Designing an antibody against the LubX U-box

How can an antibody grip a surface where greasy side chains, exposed backbone and charges of both signs lie side by side? That is the problem posed by this site, built mostly from loops, on the U-box domain of LubX, an E3 ubiquitin-protein ligase from Legionella pneumophila. Covering nonpolar surface is usually favorable, but any polar group buried along with it needs a partner to replace the water it loses.

The target sequence is: TTPTMLTCPIDSGFLKDPVITPEGFVYNKSSILKWLETKKEDPQSRKPLTAKDLQPFPELLIIVNRFVETQTNY

The starting antibody Fv is: VH: QITLKESGPTLVKPTQTLTLTCTFSGFSLTEPFVADSWIRQPPGKALEWLALIYANGNVRNNPSLKSRLTVTKDTSKNQVVLTMTNMDPVDTATYYCARNHDFYYFDYWGQGTLVTVSS VL: DIQMTQSPSSLSTSVGDRVTITCRASQGIKNYLAWYQQKPGKAPKLLIYEASNLQSGVASRFSGSGSGTDFTFTISSLQPEDVATYFCQQHHGKPWTFGQGTKLEIK

Predicted structure:
Amino acid sequence: TTPTMLTCPIDSGFLKDPVITPEGFVYNKSSILKWLETKKEDPQSRKPLTAKDLQPFPELLIIVNRFVETQTNY
Amino acid sequence: QITLKESGPTLVKPTQTLTLTCTFSGFSLTEPFVADSWIRQPPGKALEWLALIYANGNVRNNPSLKSRLTVTKDTSKNQVVLTMTNMDPVDTATYYCARNHDFYYFDYWGQGTLVTVSS
Amino acid sequence: DIQMTQSPSSLSTSVGDRVTITCRASQGIKNYLAWYQQKPGKAPKLLIYEASNLQSGVASRFSGSGSGTDFTFTISSLQPEDVATYFCQQHHGKPWTFGQGTKLEIK
């Protein structure tokens, strides 16, 4: 089963462009940006959030890529 | 047309584990921007939100129920499953599954299933 | 947890009357409140979200207002099919919490 920490709670896909919020939530960039077009808040906590608050989290992508590699080698 | 249906036992003895399944039609559990919840209603009492599961399988439980709840989803069967341990007569209630629109309010509900906990 | 206090607990009135039900939150919840209708033996149905937005397919005689802690649900002209229990729900913070309901009957 796919670890939930390697996927986005908004779109269920693997984190292919992970960003992290000041509260420590991680999303795919495209999905959280789409949410923020109409809502200025974190979808899980409802605390204020804007696009400029998002930080790239490329270190997580390394982990995601390694997990995907182990699935294709079976 | 989106529909939700709860299934599982209607009678459970104290201390047993309850397992309920919600089957979705007209809606994929992988759709973005929604979540799915379990809610219960004891006879004559207010509705109580139990847990929410996001599209990716992340779960948030009502802290009042501690670690008694497990919620999982099987996207291939379009099902969400609630497991609740150590059932007690106070847990007698109608159990509903529901969809969270934009993660927050419940736009589609199942018909509910009454679960009675008694000896 | 945010407590939702709903009043009255029951109400009996006549077809054509205006019905008002109130809901009070134990702390500010902005406009993050929903109203549901539940008929006997049926699942709840969403009527209003974000305090005042009418859900698609819901009759225009239903309305909601309020913000902060005090919220009002109104049926402008009661119809026979409106016999039900009505609940409020805050969607401001987890855990989501519900009012205890108002049972509406026709005289």

All structures and binding effects described here are computed, not measured. Residues are numbered sequentially along each chain, without an antibody numbering scheme. Each candidate is made from the incumbent, the best design so far, and compared with it.

What happens with heavy-chain E31W, in CDR-H1?

Prediction: The candidate is expected to bind worse, and the starting design stays. Glutamate and tryptophan both only graze target I10. Heavy-chain T30 gains a hydrogen bond to target S12, but heavy-chain A55 and N56 lose theirs to the backbone of target P9 and T4, respectively. The bulky ring may disturb the neighboring loop while adding little itself.

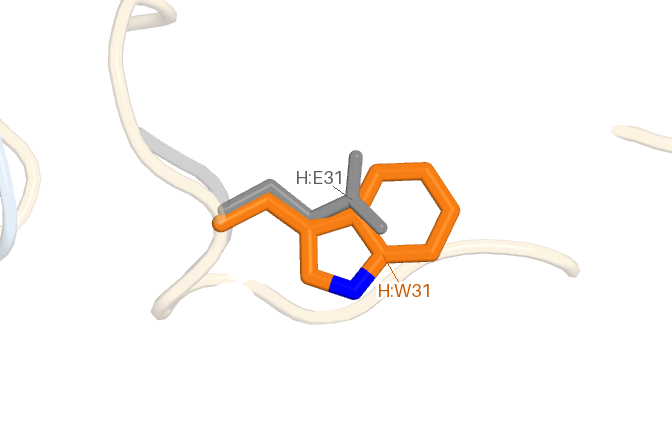
Heavy-chain E31W is shown with the old side chain gray and the new one orange; target residues, blue in close-ups, are too distant to appear here. In every panel, a dashed line is a polar contact in that particular model; only those that persist from model to model count as bonds in the text.

How does heavy-chain G57T, in CDR-H2, fare?

Prediction: Computed affinity is about the same, so the swap is set aside. Threonine, like glycine, only brushes target T4. Nearby hydrogen bonds to target P9 and T4 disappear, while light-chain Y32 settles against target E41.

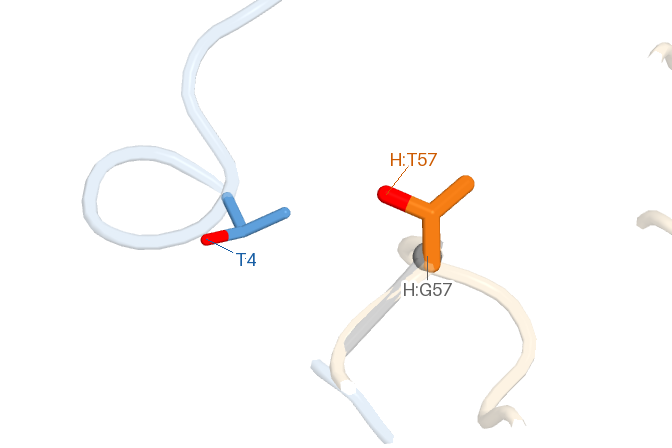
Heavy-chain G57T is shown beside target T4.

What does a larger ring do in heavy-chain Y54W?

Prediction: Expected binding hardly changes, and tyrosine stays. At this CDR-H2 position, tryptophan keeps the contacts with target P9 and Q44 and also reaches target P43. Elsewhere, some hydrogen bonds form and others break, including that from light-chain K94 to the target Q44 backbone. The gains and losses may cancel.

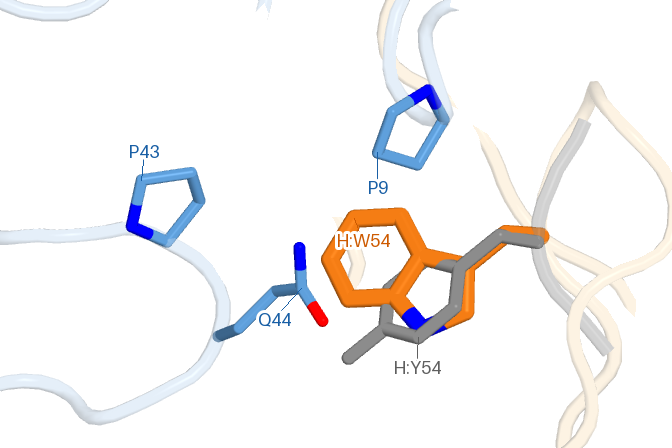
Heavy-chain Y54W is shown with target P9, P43 and Q44.

What about light-chain Y32H, in CDR-L1?

Prediction: The swap is expected to be neutral and is not kept. Tyrosine hydrogen-bonds to target E41 and lies against target R46. Histidine still rests on that arginine and hydrogen-bonds to it instead, apparently an even trade.

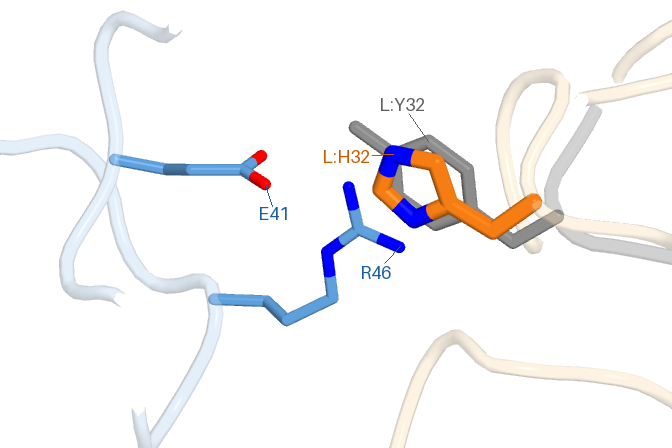
Light-chain Y32H is shown with target E41 and R46.

How does CDR-H2 respond to heavy-chain N56F?

Prediction: Modelled affinity decreases sharply, and asparagine stays. It hydrogen-bonds to the backbone of target T4 and T7 and to the T7 side chain, while nestling against target C8, P9 and S12. With phenylalanine, no reliable bound arrangement emerges, so its contacts are unknown. A large ring unable to make those bonds probably fits this polar niche poorly.

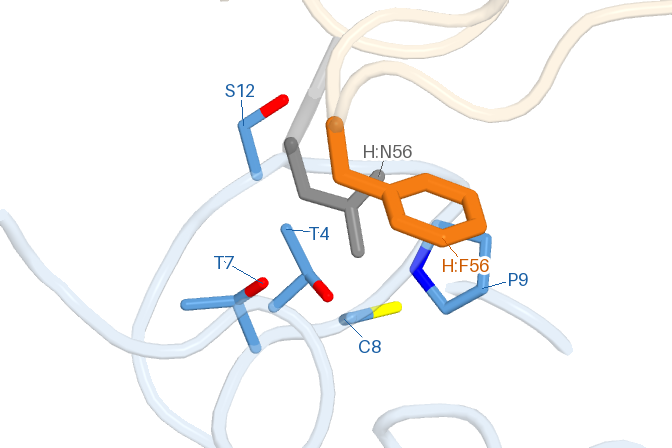
Heavy-chain N56F is shown with target T4, T7, C8, P9 and S12.

What comes of introducing serines with heavy-chain T30S/A55S?

Prediction: The pair is expected to bind much like the incumbent and is dropped. In CDR-H1, S30 makes a backbone hydrogen bond to target S12, which threonine only skims. In CDR-H2, S55 bonds to the backbone of target P9 and S12, whereas alanine bonds to the former and leans on the latter. Hydrogen bonds to target T4 and E41 are lost elsewhere, perhaps offsetting the additions.

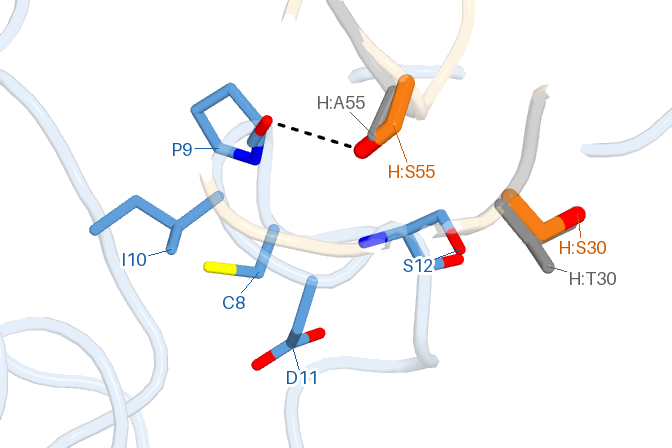
Heavy-chain T30S/A55S is shown with target C8, P9, I10, D11 and S12.

What does a polar ring do in heavy-chain N56H?

Prediction: This candidate is predicted to bind far worse and is discarded. Histidine lies against target T4, T7, C8 and P9 but makes none of asparagine's hydrogen bonds. Its heavy-chain neighbors A55 and N58 lose theirs too. Polarity alone seems insufficient: the target loop probably needs the size and bonding geometry of the small amide.

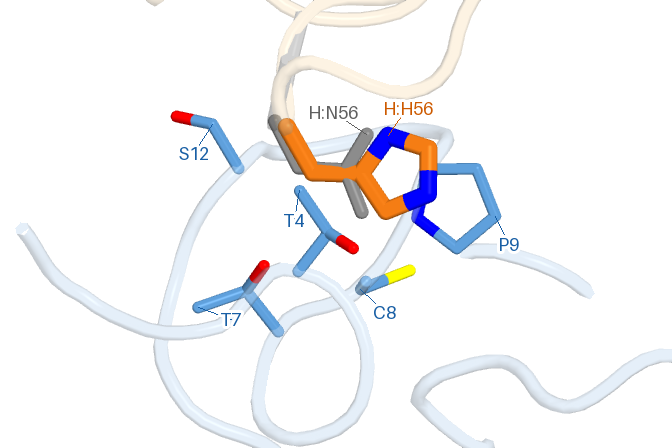
Heavy-chain N56H is shown among target T4, T7, C8, P9 and S12.

What follows from light-chain H91D, in CDR-L3?

Prediction: Computed affinity increases, and this candidate becomes the incumbent. Histidine hydrogen-bonds to target R46 through both backbone and side chain. Aspartate keeps the backbone bond and forms a salt bridge with the arginine, and light-chain E50 gains a bridge to it as well. A negative carboxylate likely suits this positive group better than a mostly neutral histidine does.

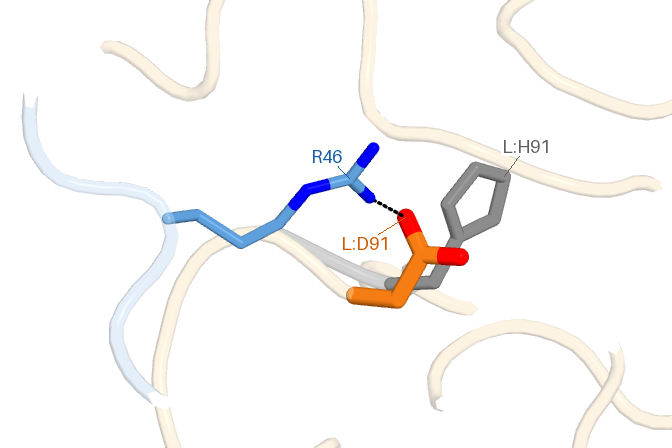
Light-chain H91D is shown beside target R46.

What is the effect of removing a hydroxyl with heavy-chain Y54F?

Prediction: The swap is expected to hurt slightly, so tyrosine remains. Both rings rest against target P9 and Q44, and other heavy-chain residues even add contacts with target I10, S31 and K39. The contacts do not explain the small decline.

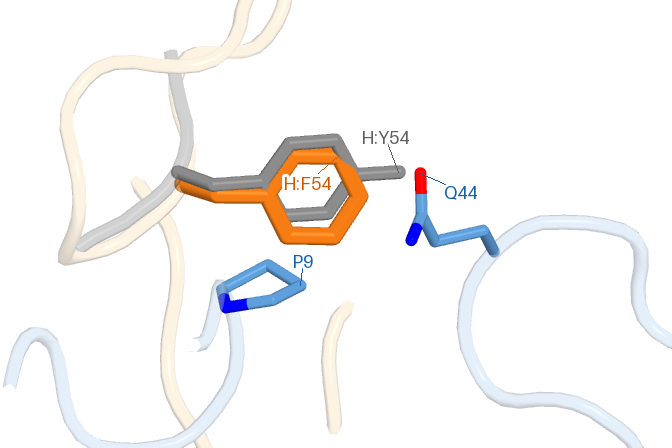
Heavy-chain Y54F is shown with target P9 and Q44.

How do the threonines of heavy-chain E31T/N58T perform?

Prediction: Together they are expected to enhance affinity, and both join light-chain H91D in the incumbent. Heavy-chain position 31 still only grazes target I10, while position 58, in CDR-H2, gives up its hydrogen bond to target T4 for a faint touch. These contacts offer no clear reason for the gain, and neither swap can be credited alone.

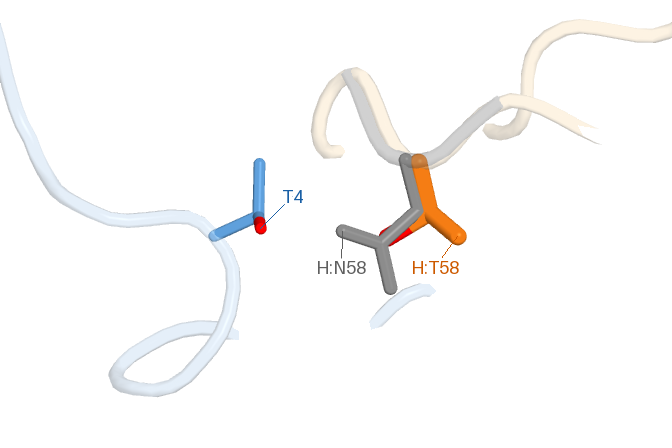
Heavy-chain N58T is shown beside target T4.

What if CDR-H1 takes heavy-chain P32S?

Prediction: Modelled affinity holds level, and proline stays. Either residue sits against target D11, so that contact does not seem to need proline's ring. The backbone bond from heavy-chain A55 to target P9 and the bridge from light-chain E50 to target R46 vanish at no evident cost.

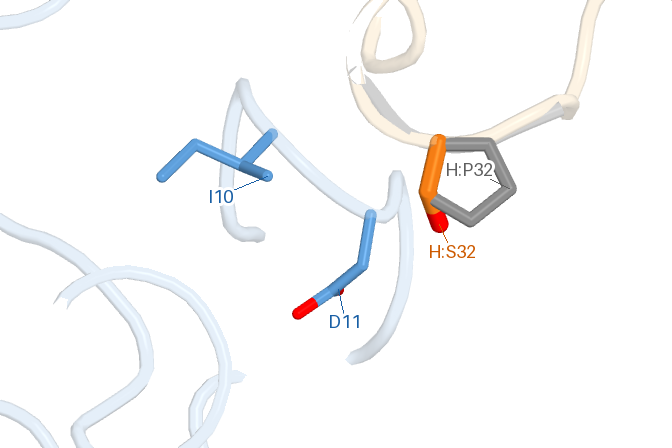
Heavy-chain P32S is shown with target I10 and D11.

Where does light-chain W96F, in CDR-L3, leave the design?

Prediction: It is expected to bind about as well, and the incumbent stands. Neither ring makes a lasting contact with the target, which may explain the tolerance. Light-chain E50 again loses its bridge to target R46.

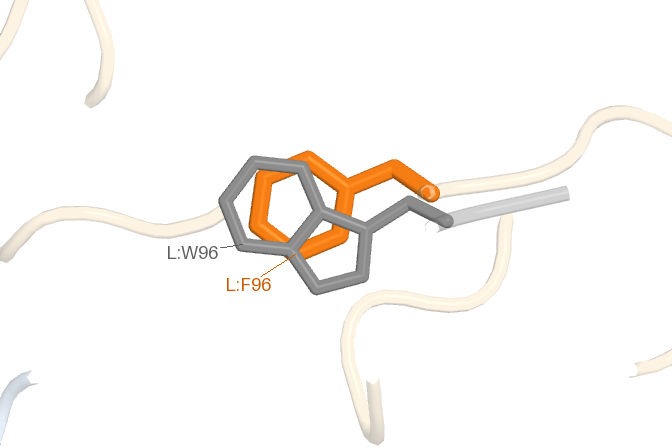
Light-chain W96F is shown with no target residue near enough to draw.

How does heavy-chain F103I, in CDR-H3, compare?

Prediction: The swap is expected to reduce affinity greatly and is rejected. Phenylalanine spans the nonpolar patch of target I10, W35 and P43, whereas isoleucine misses I10. Next door, heavy-chain Y104 stops resting on target P43 and loses its bond to the target D42 backbone. New contacts with target K39 and R46 do not compensate. The broad, flat ring probably fills this space in a way that a smaller, branched side chain cannot.

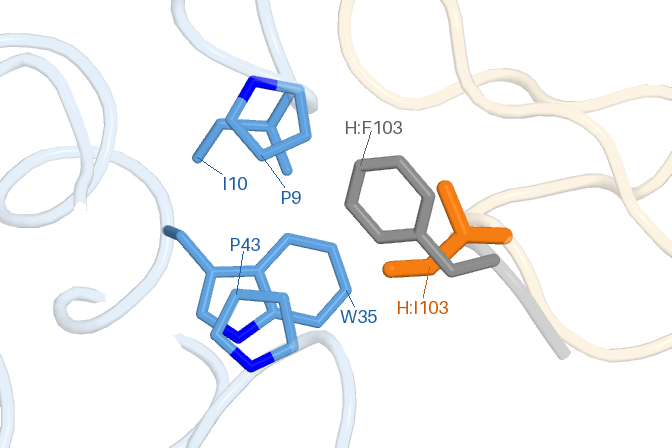
Heavy-chain F103I is shown with target P9, I10, W35 and P43.

What results from heavy-chain P32S/T58S?

Prediction: No real shift in affinity is expected, and neither swap is retained. Heavy-chain S32 keeps proline's contact with target D11, and S58 sits more snugly against target T4 than threonine does. The bridge from light-chain E50 to target R46 is lost.

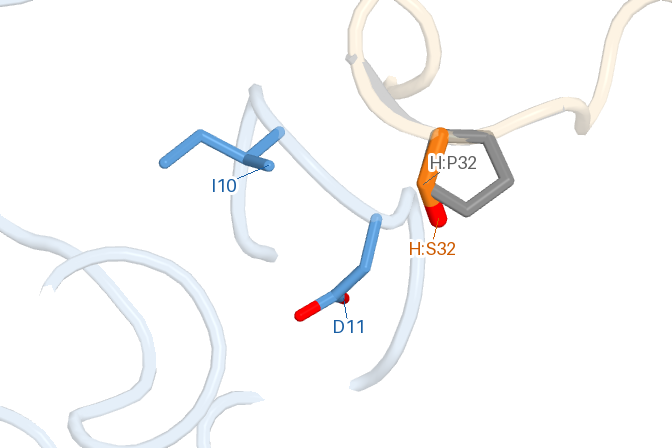
Heavy-chain P32S is shown near target I10 and D11.

What if heavy-chain P32S is combined with light-chain H92D?

Prediction: Computed binding is essentially unchanged, so the incumbent remains. The serine preserves the contact with target D11. The CDR-L3 aspartate, like the histidine before it, only skims target S45 and R46, suggesting that an acid must be well placed to pair with the arginine. Elsewhere, light-chain E50 gains a bridge to target K39, and heavy-chain A55 loses its bond to target P9.

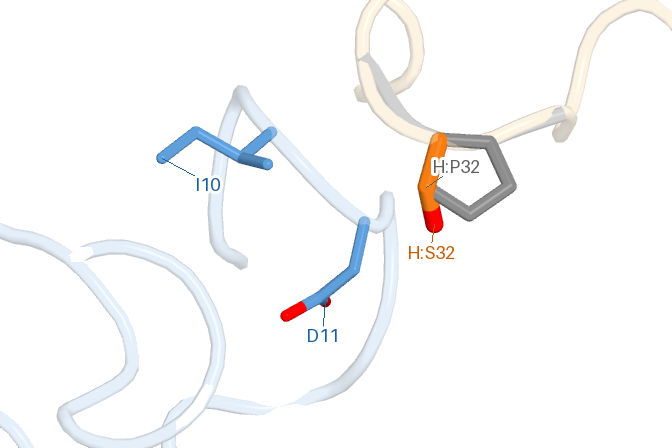
The heavy-chain P32S swap is shown with target I10 and D11.

How does heavy-chain T30S/Y54W turn out?

Prediction: Expected affinity decreases, and the pair is dropped. Serine, like threonine, stays at the fringe of target D11 and S12. Tryptophan again adds target P43 to its contacts with P9 and Q44, while heavy-chain A55 loses touch with target S12. The contacts give no clear cause. Y54W alone is neutral in the starting design, but both the background and the accompanying swap differ here.

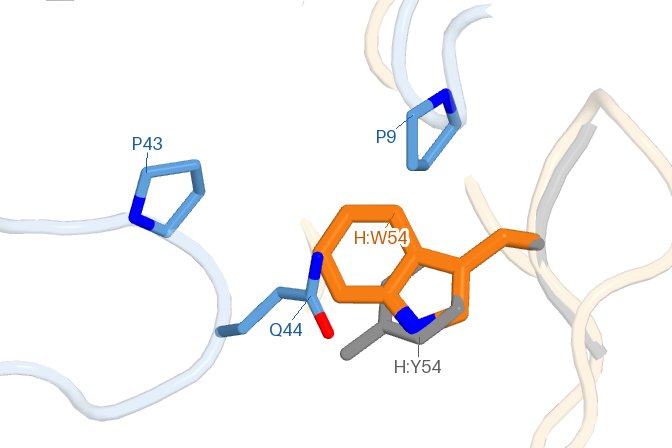
Heavy-chain Y54W is shown beside target P9, P43 and Q44.

What does heavy-chain N56F do in the current incumbent?

Prediction: It is predicted to bind far worse, and asparagine is retained. In the incumbent, the asparagine still hydrogen-bonds to target T4 and T7, while the phenylalanine candidate again cannot be placed on the target with confidence. The intervening swaps do not appear to relax the demands of this niche.

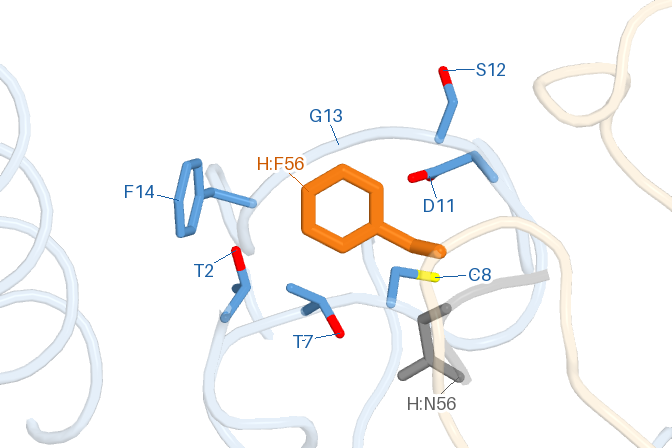
Heavy-chain N56F is shown with target T2, T7, C8, D11, S12, G13 and F14.

What happens when light-chain Y32E puts an acid in CDR-L1?

Prediction: The swap is expected to help slightly and enters the incumbent. Glutamate keeps tyrosine's contact with target R46 and adds a salt bridge to it, but the hydrogen bond to target E41 gives way to a close approach of like charges. Heavy-chain Y104 also loses its bonds to the backbone of target D42 and P43, and light-chain E50 loses its bridge to target R46. These costs may be why the gain is small.

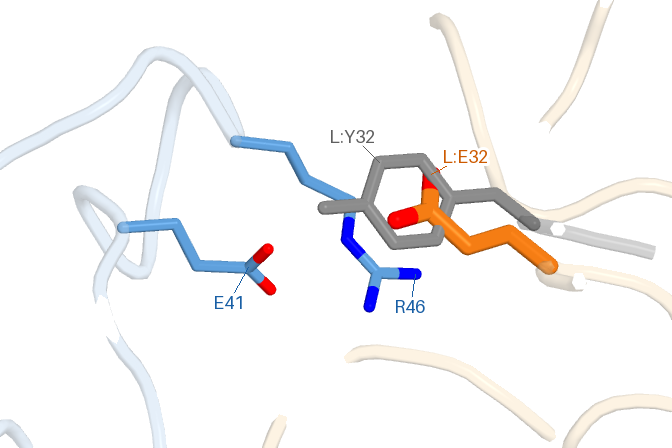
Light-chain Y32E is shown with target E41 and R46.

Which design comes out best overall?

It carries heavy-chain E31T/N58T and light-chain Y32E/H91D. It is predicted to bind far better than the starting design, and its interface is modelled with confidence.

Its sequence is: VH: QITLKESGPTLVKPTQTLTLTCTFSGFSLTTPFVADSWIRQPPGKALEWLALIYANGTVRNNPSLKSRLTVTKDTSKNQVVLTMTNMDPVDTATYYCARNHDFYYFDYWGQGTLVTVSS VL: DIQMTQSPSSLSTSVGDRVTITCRASQGIKNELAWYQQKPGKAPKLLIYEASNLQSGVASRFSGSGSGTDFTFTISSLQPEDVATYFCQQDHGKPWTFGQGTKLEIK

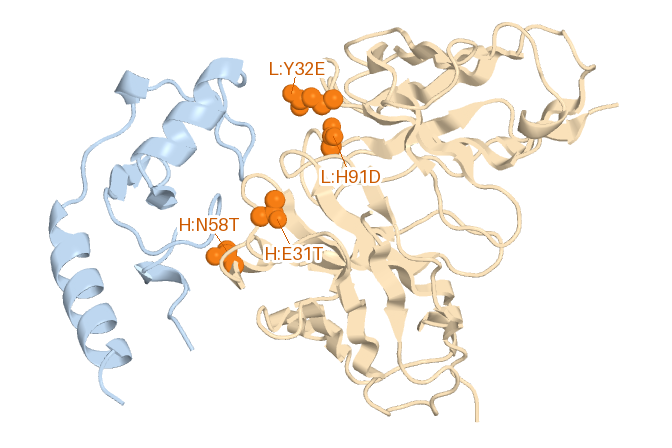
The whole final complex is shown with the target pale blue, the binder pale orange and the side chains that differ from the start as orange spheres.

What does this target want from a binder?

The predictions favor a small amide at heavy-chain 56, bonding to target T4 and T7, and a flat aromatic ring at heavy-chain 103, covering target I10, W35 and P43. They also favor acids that reach target R46 directly: aspartate at light-chain 91 and, more modestly, glutamate at light-chain 32. Threonines at heavy-chain 31 and 58 are favored as a pair, and neither alternative ring improves on tyrosine at heavy-chain 54.

Other residues support the modelled interface, though no swap tests them. The aromatic heavy-chain F33 and Y104 lie against target W35, the acidic heavy-chain D102 pairs with target K39, and heavy-chain R60 and light-chain K94 hydrogen-bond to target Q44.

The predictions argue most strongly against rings at heavy-chain 56 and isoleucine at heavy-chain 103, and they also disfavor tryptophan at heavy-chain 31. Small changes around the rim are mostly tolerated, but extra contact alone is a poor guide to predicted affinity.